Client: The target is gamma-glutamylcyclotransferase from Alphaproteobacteria.

Target sequence: MTFLYFAYGSNMLTERLRARCKSAKPNGIAIAANHKLVFEKRSIDKSGKATLVRTEGVDTPGVVFEIAENERHCLDAFEGFKQDKPDDPTRYGRDDNFQIQLVASDSVTTATTYLANKSENGLKPYDWYLALLIAGAVQHGLDPDHIKNSETGQVR

Starting minibinder: MSEKLDLEGLSREELKVFAKSIVAFRKERESKGLPPYMDREELIDFLAKILAKYKGGADAEEIKKEMKAKKGLEEIFEYVMKALEE

Backbone model:
Amino acid sequence: MTFLYFAYGSNMLTERLRARCKSAKPNGIAIAANHKLVFEKRSIDKSGKATLVRTEGVDTPGVVFEIAENERHCLDAFEGFKQDKPDDPTRYGRDDNFQIQLVASDSVTTATTYLANKSENGLKPYDWYLALLIAGAVQHGLDPDHIKNSETGQVR
Amino acid sequence: MSEKLDLEGLSREELKVFAKSIVAFRKERESKGLPPYMDREELIDFLAKILAKYKGGADAEEIKKEMKAKKGLEEIFEYVMKALEE
Repeated sequence: MTFLYFAYGSNMLTERLRARCKSAKPNGIAIAANHKLVFEKRSIDKSGKATLVRTEGVDTPGVVFEIAENERHCLDAFEGFKQDKPDDPTRYGRDDNFQIQLVASDSVTTATTYLANKSENGLKPYDWYLALLIAGAVQHGLDPDHIKNSETGQVR
Repeated sequence: MSEKLDLEGLSREELKVFAKSIVAFRKERESKGLPPYMDREELIDFLAKILAKYKGGADAEEIKKEMKAKKGLEEIFEYVMKALEE
């Protein structure tokens, strides 16, 4: 039994994800249609971490992983999601029915992903965090330009 | 990059892929004439910290000095790739 996980942030780097979810296997590239990557989730370290916000006409690419169902709790722990406090504004929330468009098959499906429960303006990601996103994007053949553009808050 | 780099919690394999991906990304941008994400000094500093951790806590300043002594980016990348094979 496995589930699909859509990664659009630092978990796109396979080895990073496997350090927590040993069964994780990349399962292609997908698009979160009408969602913009922003760094508006406040971290304990005071930086902005990645989340998606619904934005008409803006798409965000990511990586789909297949993970064993018995490791879902590992992924939750890694993301900082708490089942007993699913709407905690200081944490990510889990969406098990997030719509994605698989690039290879050109089909729409759903996957688990994590979205900030509270979006906060004015945060900035640390450079090492951006480098993890870029590394994960490059590893899977994604163009990392959307990561660079989201950091500056400008679309070019 | 002026923020503190936090490599704690990255496995040896994660560090290797991280360094390889940064090198590959920079090579692609150079080949296509696209603007780099990091300038050369930032790139050297970042890769030196990753390599130091990858090698079990080697001296990042010594690695950085070695990379700064290289003629250009291609020689820096060769240095990094060889270090990751060792």

Consultant: All the structures and binding effects discussed here are computed predictions rather than measurements.

Client: The first variant combines E14A, Y37H, E42L and K70A in the binder. What happens?

Consultant: The starting design has no reliable placement, so its contacts are unknown. The variant comes out ahead in the prediction and becomes the current lead. A14 rests against target E15, L42 meets target D127, loop residue H37 grazes target I134 and V155, and A70 makes no lasting contact. Removing glutamates near acidic target residues may ease repulsion, but no single replacement can be credited.

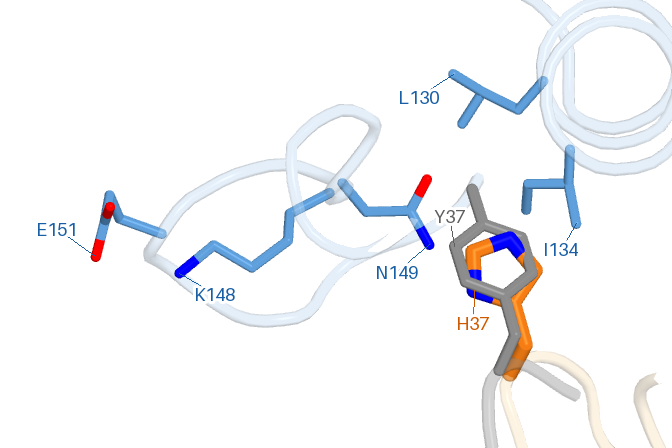
Y37H near target L130, I134, K148, N149 and E151, with the old side chain gray, the new one orange and target residues blue. Here and below, any dashes link polar atoms that lie close in one sampled model; only those that persist from model to model count as bonds in the text.

Client: What about S21A, where the serine in helix 1 touches target A135?

Consultant: Predicted affinity falls. Alanine contacts target I134 and A135, but the binder shifts, gaining some contacts while E13 and V17 lose theirs with target E15. That rearrangement may explain the cost.

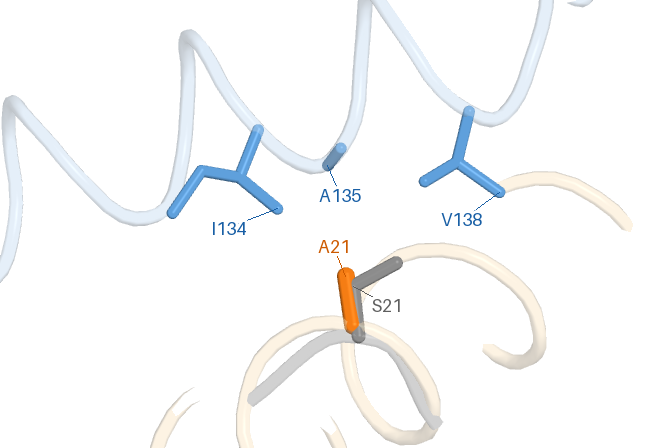
S21A near target I134, A135 and V138, with the old binder laid onto the new pose.

Client: And E74D, in helix 4, where the glutamate has no consistent target contact?

Consultant: It is predicted to be about neutral, so the current lead stays. Aspartate keeps the charge and is likewise off the interface, which probably explains this.

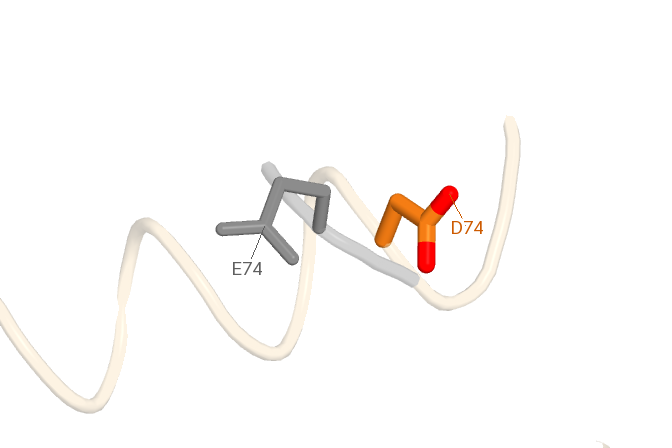
E74D, with no target residue close enough to draw.

Client: How does S21I fare, again replacing the serine against target A135?

Consultant: It is a far poorer predicted binder and cannot be placed reliably. Isoleucine branches right beside the backbone, which may fit this helical site badly.

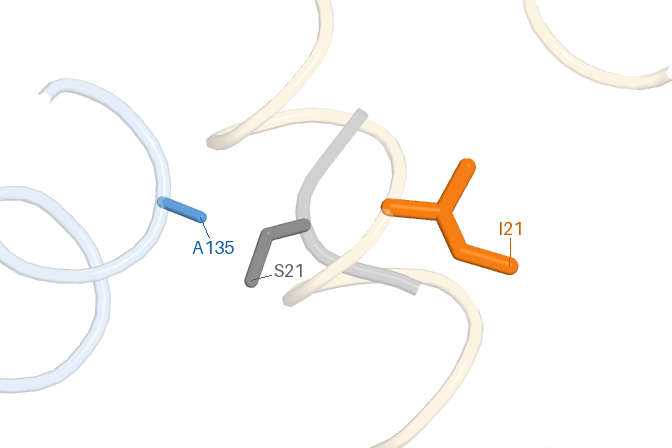
S21I near target A135, with the variant laid onto the earlier pose.

Client: Binder loop residue L10 leans on target R16. What does L10Q do?

Consultant: It comes out behind in the prediction, with an uncertain binding position. Leucine may cover the hydrocarbon stretch of the arginine side chain better than polar glutamine can.

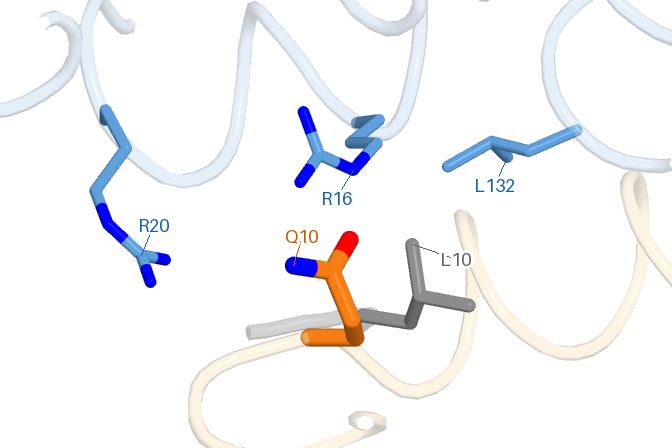
L10Q near target R16, R20 and L132.

Client: Next come E3M, K4Q, H37T and L42D together. What do the old residues touch?

Consultant: E3 brushes target Y126, K4 has a backbone hydrogen bond with target W128, H37 grazes target I134 and V155, and L42 meets target D127. Predicted affinity falls, and no dependable placement emerges. Aspartate near target D127 could be repelled, though the replacements' effects cannot be separated.

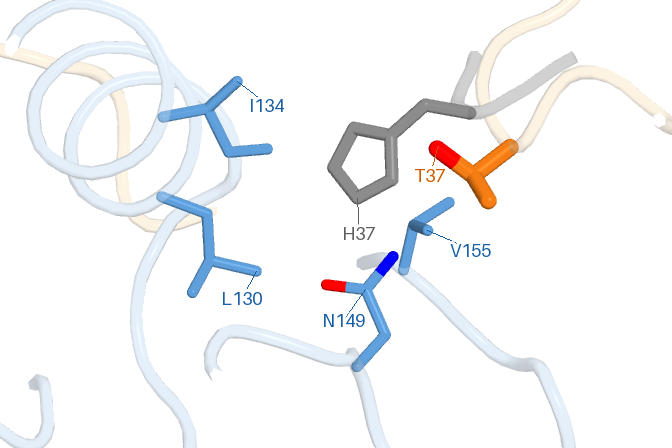
H37T near target L130, I134, N149 and V155, with the variant laid onto the earlier pose.

Client: E13 in binder helix 1 lies against target E15. What about E13I?

Consultant: It is predicted to be strongly deleterious, leaving the binder without a clear position. Removing an acid beside another acid might seem helpful, so the contacts do not explain this.

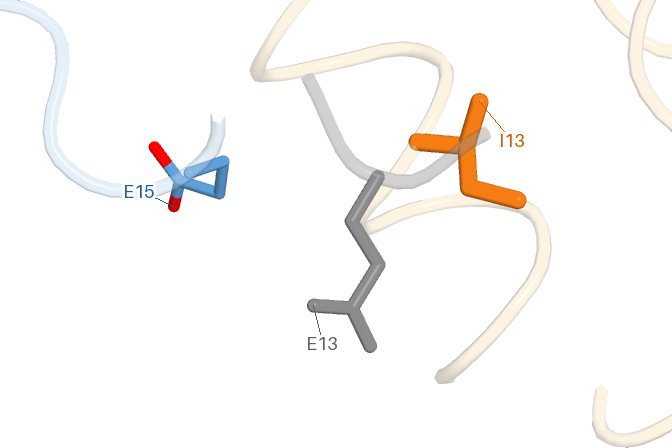
E13I near target E15, with the variant laid onto the earlier pose.

Client: And E13L, at that same contact with target E15?

Consultant: Predicted affinity falls steeply, and placement is again uncertain. Both hydrophobic shapes fare badly, suggesting that glutamate's polarity or charge matters here.

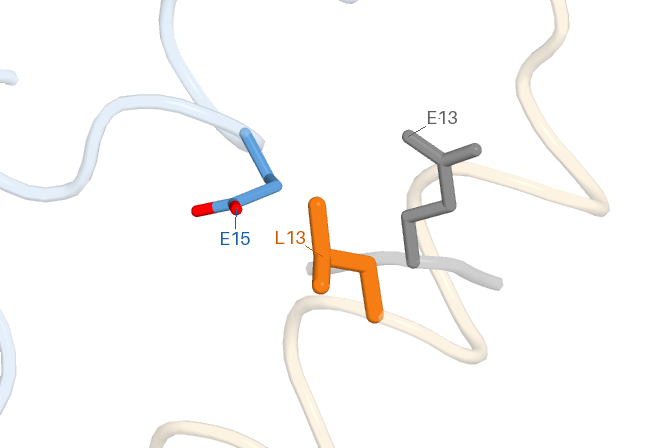
E13L near target E15, with the variant laid onto the earlier pose.

Client: F25, also in binder helix 1, sits against target I134 and P144. What does F25Y do?

Consultant: It gives a better predicted binder, which becomes the current lead. Tyrosine keeps those contacts and hydrogen-bonds to target D145, while binder S21 gains contact with target V138. The hydroxyl plausibly adds a polar anchor without sacrificing the ring's packing.

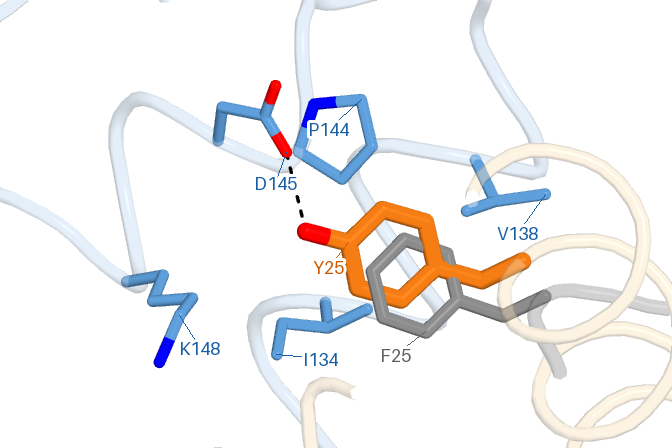
F25Y near target I134, V138, P144, D145 and K148.

Client: What about K55F, in helix 2, where the lysine has no regular target partner?

Consultant: It scores below the current lead in the prediction. Phenylalanine finds no partner either, so the contacts offer no explanation.

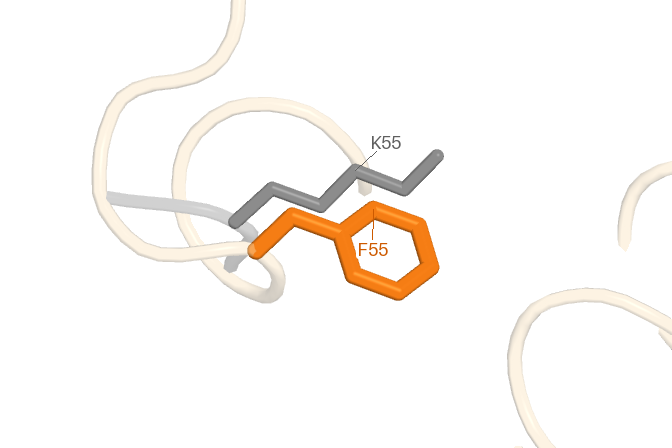
K55F, with no target residue close enough to draw.

Client: How about M1I, K4E, L10I and Y25E together?

Consultant: Beforehand, M1 touches target Y126, K4 skims target W128, L10 meets target R16, and Y25 engages target I134, P144 and D145. The variant comes out far behind in the prediction, with no trustworthy placement. Trading the ring for an acid near target D145 could hurt, but any of the replacements may contribute.

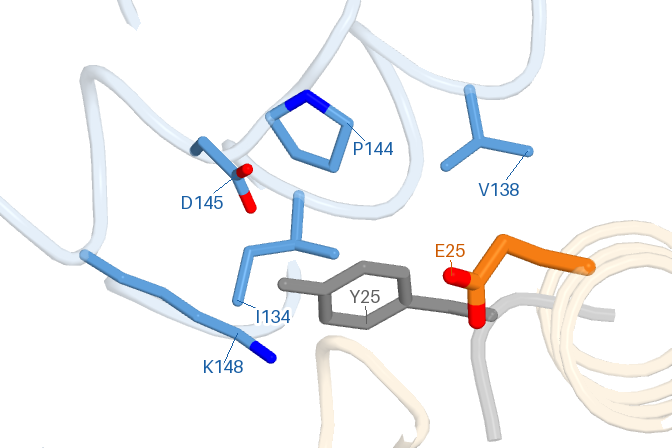
Y25E near target I134, V138, P144, D145 and K148.

Client: What does S21I do now, with Y25 present and the serine touching target A135 and V138?

Consultant: Predicted affinity falls. Isoleucine keeps both contacts and reaches target Q139, but the binder shifts. Although H37 gains target K148, L10 leaves target R16, V17 leaves target L13, and Y25 loses its hydrogen bond to target D145. Accommodating isoleucine seems to cost more than it gains.

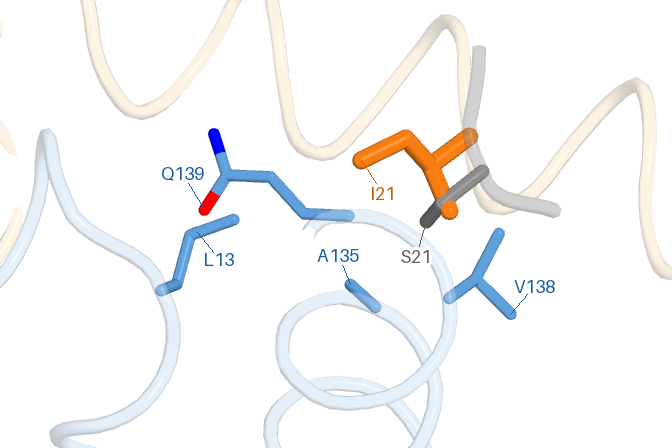
S21I near target L13, A135, V138 and Q139.

Client: F46 in binder helix 2 presses against target D127, W128 and A131. What about F46L?

Consultant: It is predicted to be beneficial and joins the current lead. Leucine only grazes target W128 and A131, so added contact is not the explanation. Perhaps the smaller side chain relieves crowding.

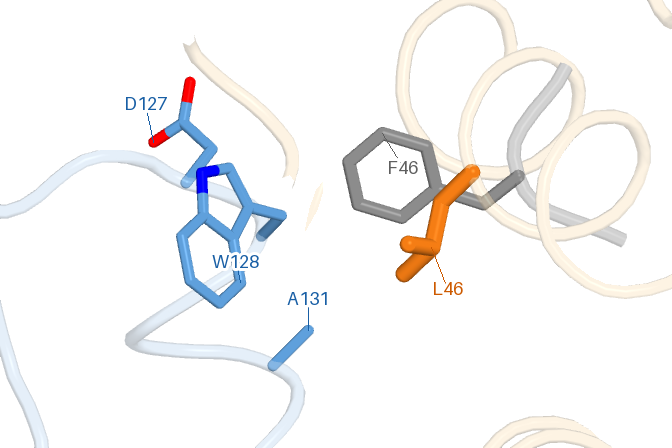
F46L near target D127, W128 and A131.

Client: And I22R, where the helix 1 isoleucine lightly touches target A131?

Consultant: That is a much poorer predicted binder. Arginine lies more fully against target A131, while binder L42 loses target D127. A long, charged side chain probably suits this small nonpolar spot badly.

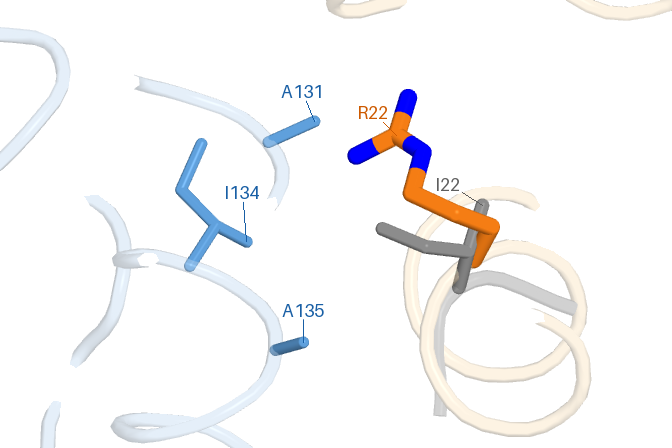
I22R near target A131, I134 and A135.

Client: What about S21L, with the serine currently against target A135?

Consultant: Predicted affinity rises, making this the current lead. Leucine touches target A135 and Q139, although binder E3 now sits near the like-charged target D127. Isoleucine also reaches Q139, so reach alone is insufficient. Leucine, longer than alanine and branching farther out than isoleucine, may fill the space without displacing the helix, though the surrounding sequence also differs between these variants.

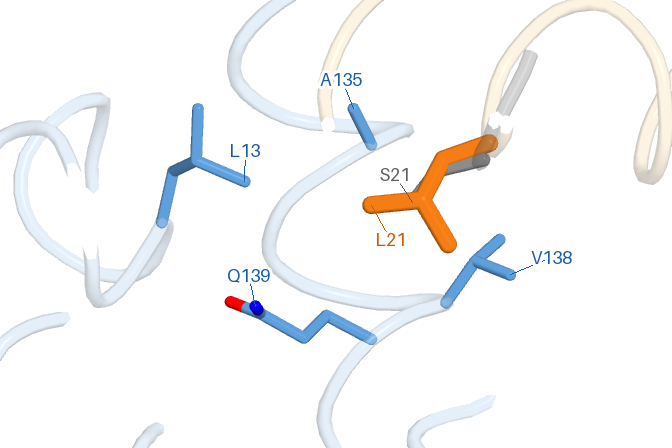
S21L near target L13, A135, V138 and Q139.

Client: Binder loop residue S11 skims target E15 and A19. How does S11T fare?

Consultant: It comes out behind in the prediction. Threonine retains only a faint contact with target A19, and its extra methyl may disturb the loop leading into helix 1.

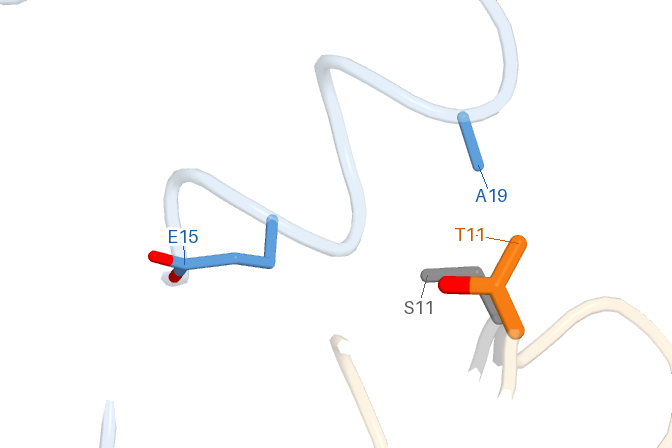
S11T near target E15 and A19.

Client: Which design is best overall?

Consultant: The one carrying E14A, S21L, F25Y, Y37H, E42L, F46L and K70A. It is a far better predicted binder than the start, with a confidently modelled interface.

Final sequence: MSEKLDLEGLSREALKVFAKLIVAYRKERESKGLPPHMDRELLIDLLAKILAKYKGGADAEEIKKEMKAAKGLEEIFEYVMKALEE

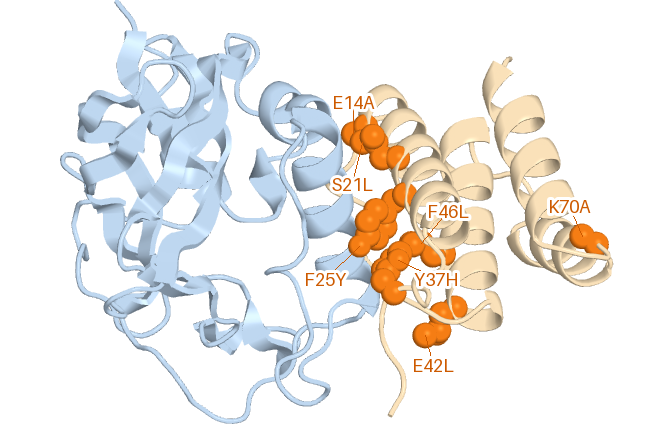
The final complex, with the target pale blue, the binder pale orange and side chains that differ from the start as orange spheres.

Client: What does this target want from a binder?

Consultant: The predictions favor a hydrophobic face on binder helix 1: F18 against target A131, L132 and A135, leucine at 21 against target A135 and Q139, and I22 against target A131. Tyrosine at 25 covers target I134, V138 and P144, though its hydrogen bond is absent from the final model. Binder H37 also meets target I134.

Around target E15, they favor binder E13, A14 and V17, with binder L10 against target R16. Binder residues 3 to 6 lie along target Y126 to W128, adding backbone hydrogen bonds. Leucine is preferred to phenylalanine at binder position 46.

They disfavor, in the binder, isoleucine or leucine at 13, alanine or isoleucine at 21, arginine at 22, glutamine at 10, threonine at 11 and phenylalanine at 55. Acids at 14, 25 and 42 also look unfavorable, but that evidence comes only from combined replacements.